The target was a LytTR family transcriptional regulator from Chitinophagaceae, possibly a single domain of it.

Target sequence: MMTTLMNEKDTKKRTRILVKKGVEYILLKLEDVVFFYTEEKLVFAIDKMKQKYVVDKNLSMLEAGLDNTVFFRANRKYIVNINFVKGYKPYQKVKLIVDMTLPDLNHSIIVSQETAPYFRKWIAEM

Starting nanobody, numbered sequentially along the chain: QVQLVESGGGLVQPGRSLRLSCAASGYTFNNYIVAWYRQAPGKQRELVASIFGNSLTNYADSVKGRFTISRDNGKNTVYLQMNSLKPEDTAVYYCNVMFSDYWGQGTQVTVSS

Folding the sequences together gives this model.
């Protein structure tokens, strides 16, 4: 019996994620995901065309499997893709607010005081 | 849920060193910000040191230059090397991943002459 010997490192380099839109299952390219977020006990992905999909994993599970040079857990509600981050600015002195490249997303992404040093370093060095 | 086990605490004299370990069983650490916290009796839990990726580190001012956080990705373990220990470092030390609500039992560090 040849059981699953999938190398954990190999699974960390996946390029697509299975998502749902209505009743359809769609294989979405991770490079096209702007961010993942939680709302009303569900997890969603927003793509570069601003389409919204349901993800059948919580953010902690996503965080474990995503490439951390591309995706960053900004707070309890959001994981952001660096390729869609325009920048950031101070928010309430000790926090940061993330500025996204896409207009009119209508999401406020706040980085906590504890996380801000890592977000700054992540942006600057990765 | 990420579950972490702290170890390496003990009773030591001022000026001595200890190394704490934070290990995850069957779980990948690499993508999380991992932090050491400490809590002394009657005080709030405070951040001591944290690490993201291989080398992105941060330290509380009270421990800079004395403590070093590091990770061994092959062992899914994060370490806190504590040098030049002082009585005020006495606390229960905890490790956790950022955004986790689960806290283990911690490991007691006591610095006493």

All structures and outcomes were computed rather than measured, so every statement about binding is a prediction from a modelled interface.

## Design 1

Here p.Asn31Ile was examined, and predicted binding was greatly diminished. In CDR1 of the starting nanobody, Asn31 hydrogen-bonded to target Asn68 and to the backbone of target Glu63, Ala64 and Leu66. The variant could not be placed reliably, probably because isoleucine has no polar side-chain group to sustain these bonds.

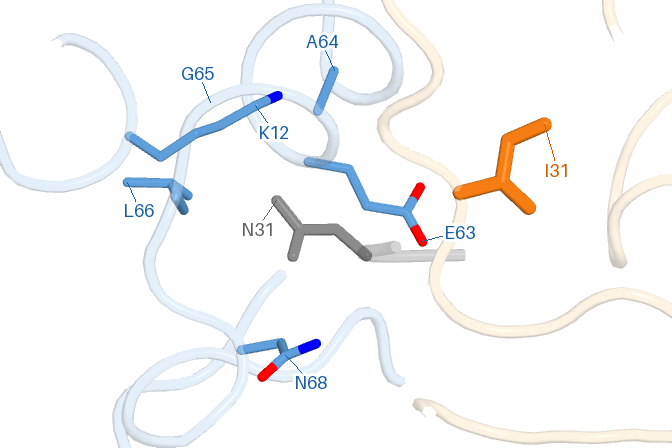
p.Asn31Ile overlaid on the earlier pose near target Glu63, Ala64, Leu66 and Asn68, with the old side chain gray, the new one orange and target residues blue. Only one of the repeated predictions is pictured each time, with dashes for its possible hydrogen bonds; the text counts only contacts that most of the models share.

## Design 2

The p.Ile33Leu variant was predicted to bind far less strongly than the starting nanobody. Ile33, in CDR1, rested against target Tyr118, whereas leucine gave no dependable model of the complex. The two residues differ in where they branch, suggesting that shape mattered here as well as hydrophobicity.

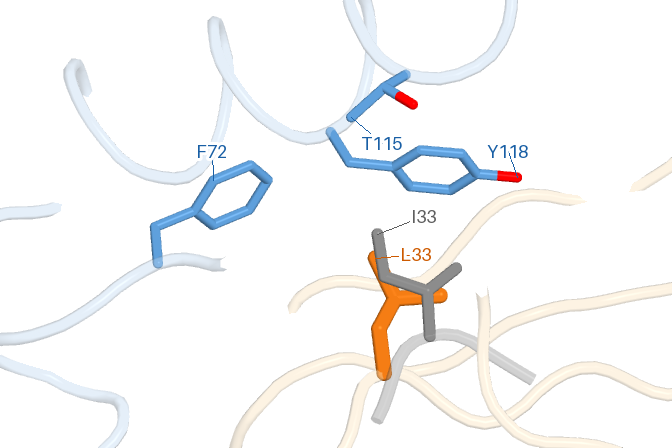
p.Ile33Leu beside target Phe72, Thr115 and Tyr118.

## Design 3

The p.Phe99Tyr variant showed essentially unchanged predicted binding, and the starting nanobody remained the current lead. Both CDR3 rings lay against target Arg73, Asn75 and Arg76, and the tyrosine hydroxyl added hydrogen bonds to target Ser112 and Thr115. However, the pose shifted and binder Asn31 lost its bonds to target Glu63 and Ala64, which may have offset the gain.

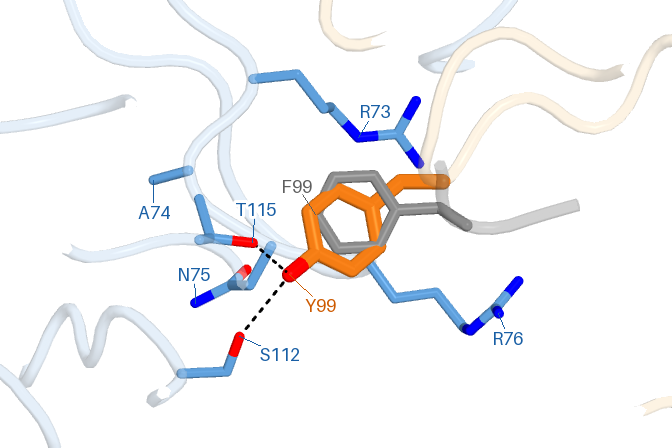
p.Phe99Tyr among target Arg73, Asn75, Arg76, Ser112 and Thr115.

## Design 4

The binder with p.Tyr32Pro was a stronger predicted hit and became the current lead. Proline kept this CDR1 position against target Glu63 but gave up the tyrosine's contact with target Ala64 and its hydrogen bond to the backbone of target Ser60. In a shifted pose, binder Tyr27 took over that bond and lay against target Ser60 and Met61. This new anchor, perhaps aided by a stiffer loop, apparently outweighed losses that included the salt bridge from binder Asp101 to target Arg76.

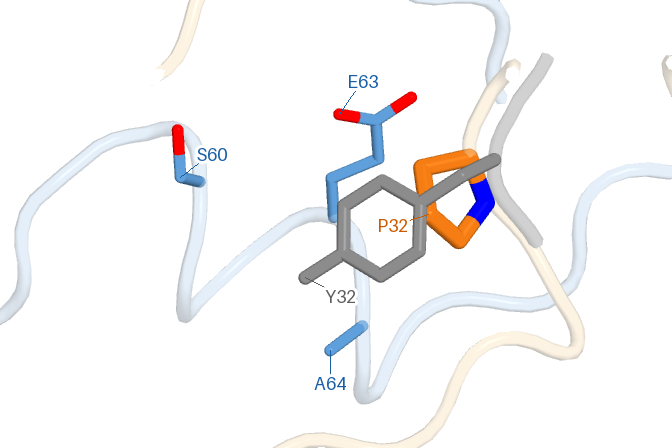
p.Tyr32Pro beside target Ser60, Glu63 and Ala64.

## Design 5

Here p.Asn31Leu was examined, and predicted binding was diminished relative to the current lead. Leucine touched target Ala64 but made none of the asparagine's hydrogen bonds. The pose moved, restoring the binder's Asp101 salt bridge but pulling its Tyr27 away from target Ser60 and Met61. As with isoleucine, hydrophobic contact seemed a poor replacement for the amide.

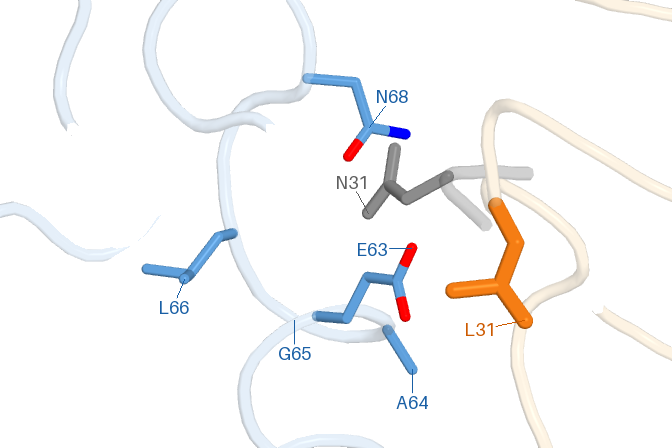
p.Asn31Leu near target Glu63, Ala64, Leu66 and Asn68.

## Design 6

The p.Thr28Trp/p.Asn31His/p.Ser50Val/p.Asn58Met variant was expected to bind far less strongly than the current lead. No reliable pose emerged. Histidine replaced the binder's Asn31 amide, and valine removed the CDR2 hydroxyl that bonded to target Tyr118. Binder Thr28 had only grazed target Ala64, and binder Asn58 had bonded to target Tyr118 through its backbone. The lost polar groups at 31 and 50 were plausible, though unseparated, causes.

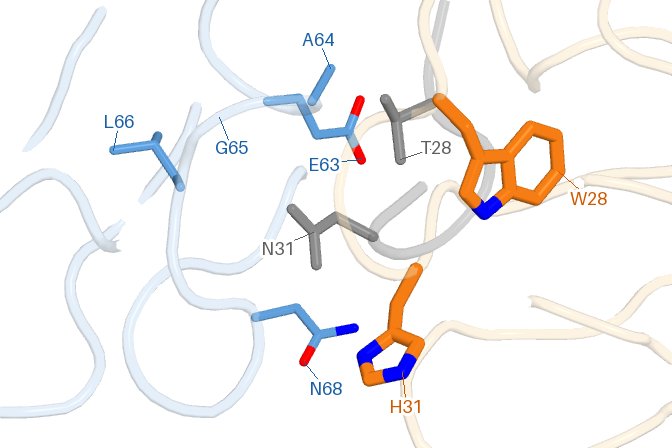
p.Asn31His and p.Thr28Trp overlaid on the earlier pose near target Glu63, Ala64, Leu66 and Asn68.

## Design 7

The p.Thr28Asn/p.Phe99Tyr variant showed better predicted binding and became the current lead. Binder position 28 remained at the fringe of target Ala64. Tyr99 preserved the phenylalanine's contacts and added hydrogen bonds to target Ser112 and Thr115, although binder Asn31 lost its bond to target Glu63. The hydroxyl offered a plausible explanation, but it had been neutral in the starting nanobody, so Asn28 or the pose accompanying Pro32 may have contributed.

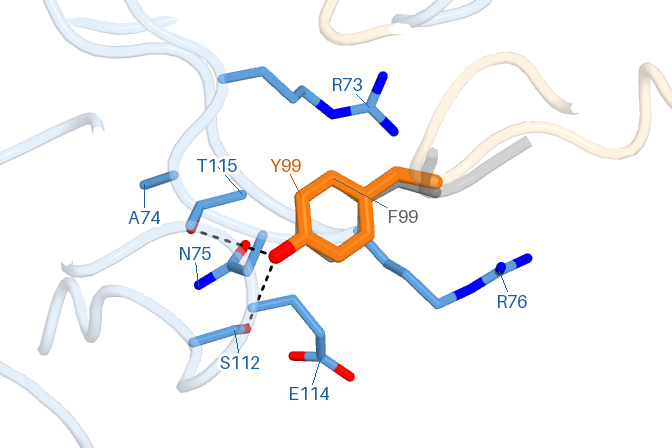
p.Phe99Tyr among target Arg73, Asn75, Arg76, Ser112 and Thr115.

## Design 8

The binder with p.Tyr99Arg/p.Ser100Thr was a much weaker predicted hit than the current lead. Arginine formed a salt bridge with target Glu114 but lost the tyrosine's hydrogen bond to target Thr115 and its packing against target Arg76. Thr100 gained a backbone bond to that same arginine. A flexible cation may have suited a site flanked by two target arginines less well than a ring.

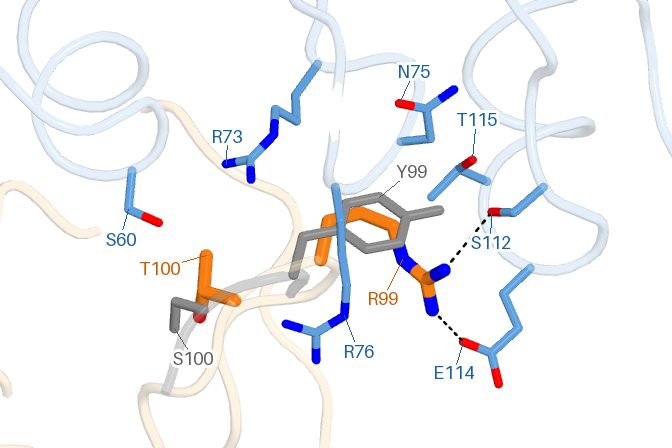
p.Tyr99Arg and p.Ser100Thr near target Arg73, Arg76, Glu114 and Thr115.

## Design 9

Here p.Tyr27Thr/p.Pro32Ala/p.Thr57Asp/p.Tyr99Phe was examined, and predicted binding was sharply diminished. Threonine lost the hold of binder Tyr27 on target Ser60, Met61 and Ala64, while alanine only brushed target Glu63. Phenylalanine forfeited the hydrogen bonds to target Ser112 and Thr115. A backbone bond from binder Asp57 to target Lys121 apparently could not compensate for weakening both CDR1 and CDR3.

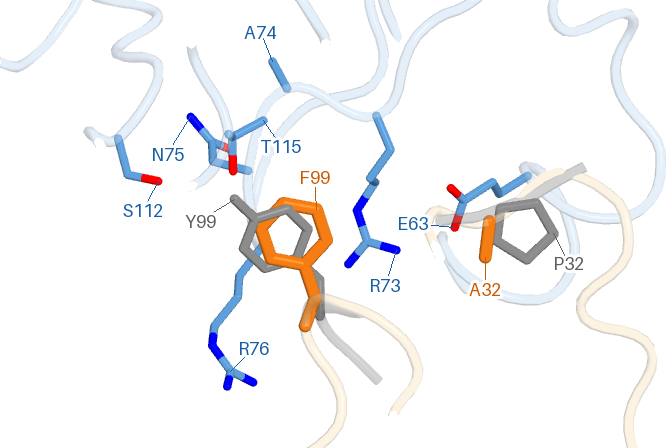
p.Tyr99Phe and p.Pro32Ala near target Glu63, Arg73, Ser112 and Thr115.

## Design 10

The p.Asn30Thr/p.Val34Ile/p.Phe52Tyr/p.Leu56Met variant was predicted to bind more strongly and became the current lead. In CDR2, Tyr52 stayed against target Phe72 and Tyr118 but dropped the phenylalanine's contacts with target Asn68 and Trp122. Met56, like leucine, lay against target Tyr118 and Lys121. Binder position 30 remained marginal, and position 34 made no steady contact. Binder Asn31 gained side-chain hydrogen bonds to target Glu63 and Asn68 while losing a backbone bond to the latter. This may have helped, but no single substitution could be credited.

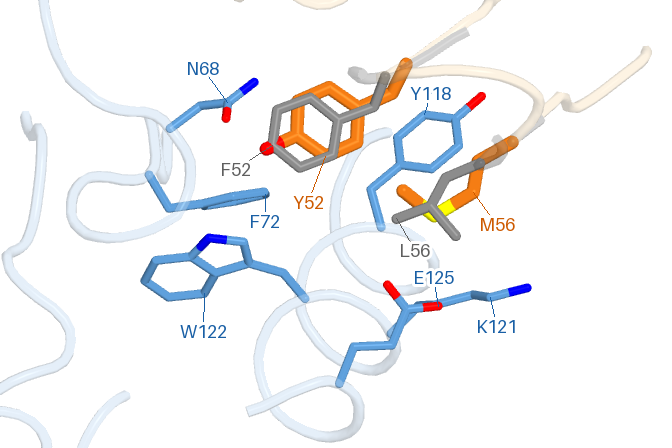
p.Phe52Tyr and p.Leu56Met near target Phe72, Tyr118, Lys121 and Trp122.

## Design 11

The p.Asn28His/p.Ser50Lys/p.Tyr52Phe/p.Asn58Gly variant showed much poorer predicted binding than the current lead. Its placement was uncertain. Binder Asn28 had been peripheral, and earlier leads had tolerated Phe52. Suspicion therefore fell on CDR2 positions 50 and 58, both bonded to target Tyr118, where a long lysine might crowd the ring and glycine might loosen the backbone.

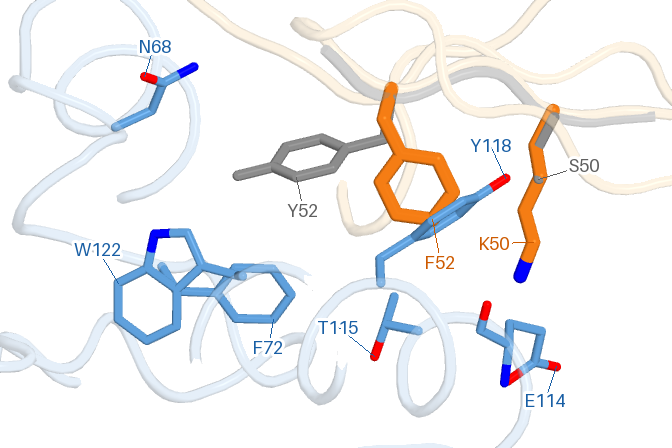
p.Tyr52Phe and p.Ser50Lys overlaid on the earlier pose near target Phe72, Glu114 and Tyr118.

## Design 12

The binder with p.Pro32Leu/p.Tyr52Phe was a far weaker predicted hit than the current lead. Leucine added contact with target Ala64, and phenylalanine regained target Asn68 and Trp122. However, binder Asn31 lost hydrogen bonds to target Glu63 and Asn68, and binder Tyr99 lost its bond to target Ser112. Extra packing seemed to come at the expense of polar contacts.

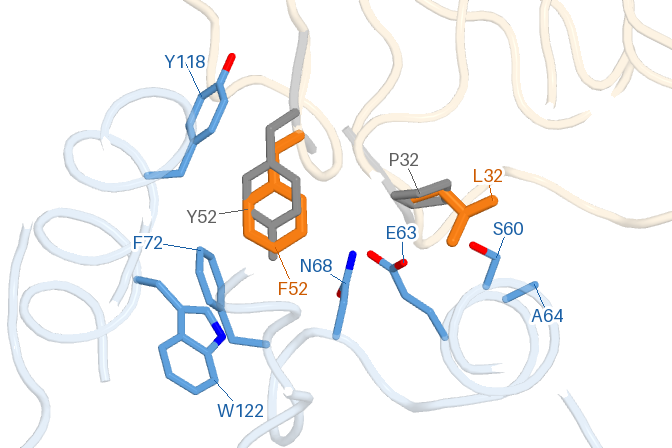
p.Tyr52Phe and p.Pro32Leu near target Glu63, Ala64, Asn68, Phe72 and Trp122.

## Design 13

Here p.Gly26Asn/p.Ser50Asn was examined, and predicted binding was diminished. Binder position 26 still only skimmed target Met61, while Asn50 kept the serine's hydrogen bonds to target Tyr118 and added packing against it. The contacts did not explain the decline.

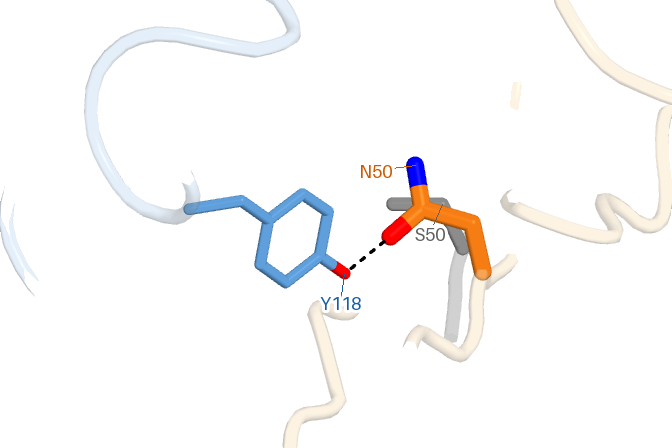
p.Ser50Asn beside target Tyr118.

## Design 14

The p.Pro32Arg/p.Ile51Val/p.Tyr99Phe/p.Tyr102Leu variant was expected to bind far less strongly than the current lead. Arg32 formed a salt bridge with target Glu63 and bonded to the backbone of target Ser60, apparently displacing binder Tyr27. Phe99 lost the tyrosine's hydrogen bonds, and Leu102 abandoned the contacts of this CDR3 position with target Asn58 and Ser60. Binder position 51 stayed marginal. The new charge pair probably could not offset the disruption of three tyrosine anchors.

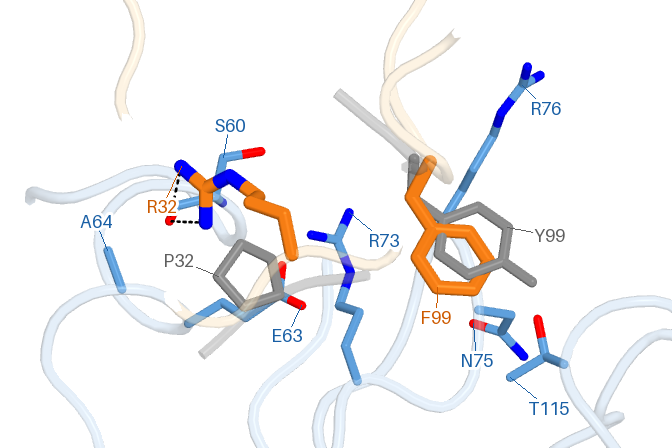
p.Tyr99Phe and p.Pro32Arg near target Ser60, Glu63, Arg73 and Thr115.

## Design 15

The p.Gly26Ser/p.Asn28Gly/p.Thr30Ala/p.Tyr99Ile variant showed much poorer predicted binding than the current lead. Modelling did not settle on a trustworthy pose. The three CDR1 positions had made only glancing contacts, so the likeliest cause was isoleucine at 99, which had neither a ring to lie against target Arg73 and Arg76 nor a hydroxyl for target Ser112 and Thr115.

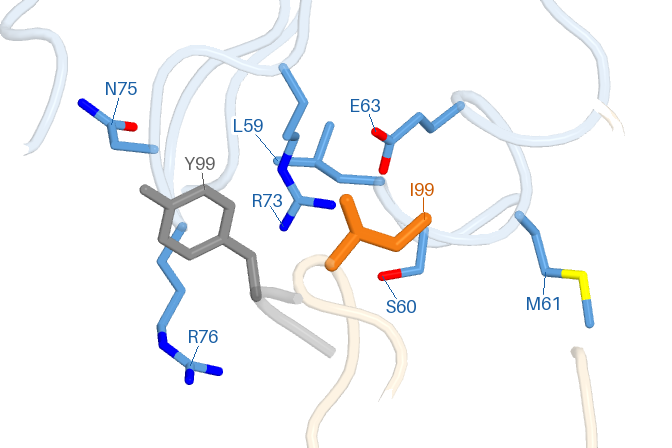
p.Tyr99Ile overlaid on the earlier pose near target Arg73, Asn75 and Arg76.

## Design 16

The binder with p.Gly26Thr/p.Tyr52Asp/p.Asp101Tyr/p.Tyr102Leu was a much weaker predicted hit than the current lead. No convincing complex was obtained. Besides altering the peripheral Gly26, the substitutions replaced the ring facing target Phe72 and Tyr118 with a charge, removed the salt-bridge partner of target Arg76, and took away the tyrosine contacting target Asn58 and Ser60. Any of these could have contributed.

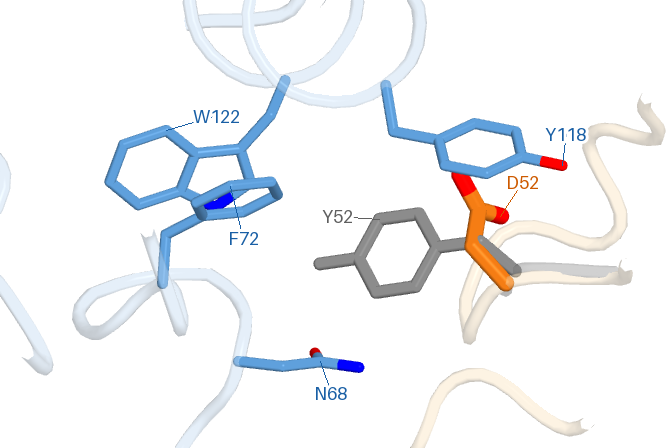
p.Tyr52Asp overlaid on the earlier pose near target Phe72, Tyr118 and Trp122.

## Design 17

Here p.Pro32Leu/p.Tyr52Phe/p.Met56Asp/p.Met98Arg was examined, and predicted binding was greatly diminished. The variant could not be positioned with confidence. Its first two substitutions had already fared badly together. The others replaced methionines resting near target Lys121 and Glu114 with complementary charges, which brought no rescue, although their individual effects remained unknown.

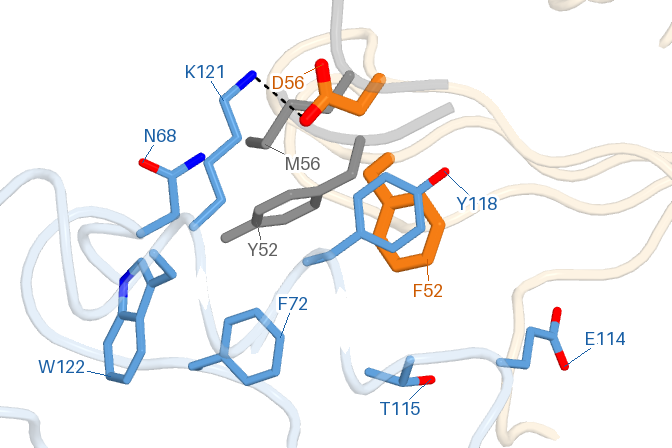
p.Tyr52Phe and p.Met56Asp overlaid on the earlier pose near target Phe72, Tyr118 and Lys121.

## Design 18

The p.Thr30Arg variant was predicted to bind far less strongly than the current lead. Threonine had lightly touched target Asn68, whereas arginine reached beyond the main site to form a salt bridge with target Asp10. The contacts did not account for the loss, but a new charge pair was evidently no guarantee of improvement.

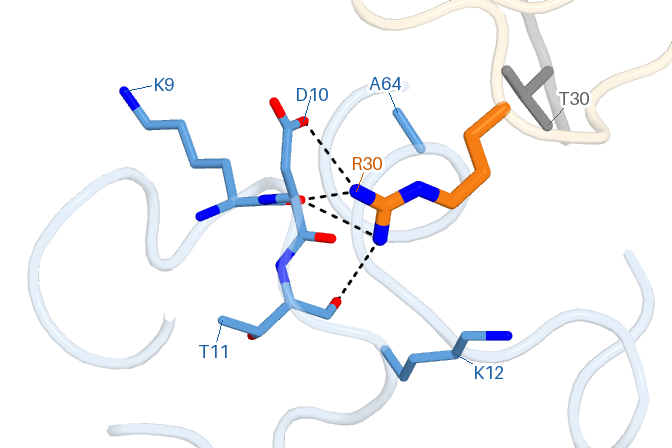
p.Thr30Arg near target Lys9, Asp10 and Lys12.

## Design 19

The p.Tyr27Phe/p.Asn31Asp variant showed much poorer predicted binding than the current lead. Its pose was unreliable. Phenylalanine lacked the hydroxyl that bonded to the backbone of target Ser60. Aspartate, unlike asparagine, cannot normally donate side-chain hydrogen bonds to backbone carbonyls, and it brought a negative charge near target Glu63. Both losses may have mattered.

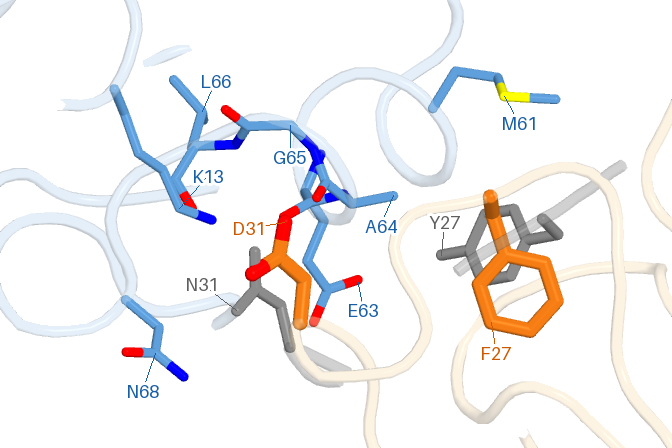
p.Asn31Asp and p.Tyr27Phe overlaid on the earlier pose near target Met61, Glu63, Ala64, Leu66 and Asn68.

## The final design and the target's preferences

Design 10 was the best overall, with a confidently modelled interface and far stronger predicted binding than the starting nanobody. It carried p.Thr28Asn/p.Asn30Thr/p.Tyr32Pro/p.Val34Ile/p.Phe52Tyr/p.Leu56Met/p.Phe99Tyr.

Final sequence: QVQLVESGGGLVQPGRSLRLSCAASGYNFTNPIIAWYRQAPGKQRELVASIYGNSMTNYADSVKGRFTISRDNGKNTVYLQMNSLKPEDTAVYYCNVMYSDYWGQGTQVTVSS

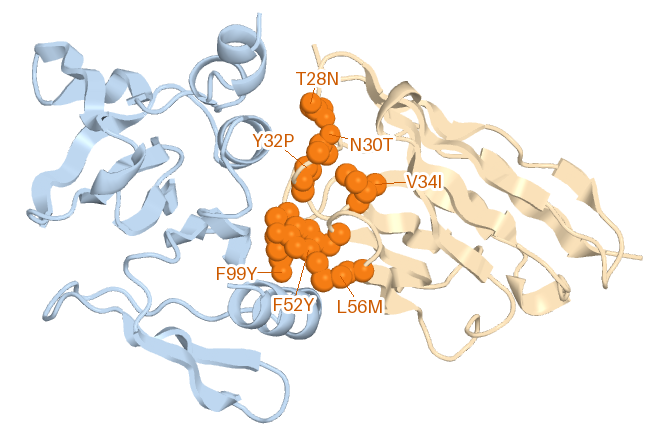
The final complex, with the target pale blue, the binder pale orange and side chains differing from the start shown as orange spheres.

In CDR1, the predictions favored tyrosine at 27 and asparagine at 31, both hydrogen-bonding to the target backbone between Ser60 and Leu66. They also favored proline at 32, the only substitution that improved a design by itself, and isoleucine at 33 against target Thr115 and Tyr118.

In CDR2, the preferred arrangement surrounded target Tyr118 with a small serine at 50, an aromatic ring at 52, methionine or leucine at 56 and a backbone bond from binder Asn58. In CDR3, it placed Met98 against target Glu114 and Tyr99 against target Arg73, Asn75 and Arg76, with its hydroxyl reaching target Ser112 and Thr115. Binder Asp101 paired with target Arg76, and binder Tyr102 contacted target Asn58 and Ser60. Support for many of these preferences came only from contacts and combined substitutions.

The predictions disfavored hydrophobic replacements for binder Asn31, leucine at 33, and designs that stripped away the anchoring tyrosines. Arginine at 30, 32 or 99 formed a new salt bridge each time, yet always in a design that fared much worse. Overall, the models favored close-fitting rings and an intact hydrogen-bond network over added charge.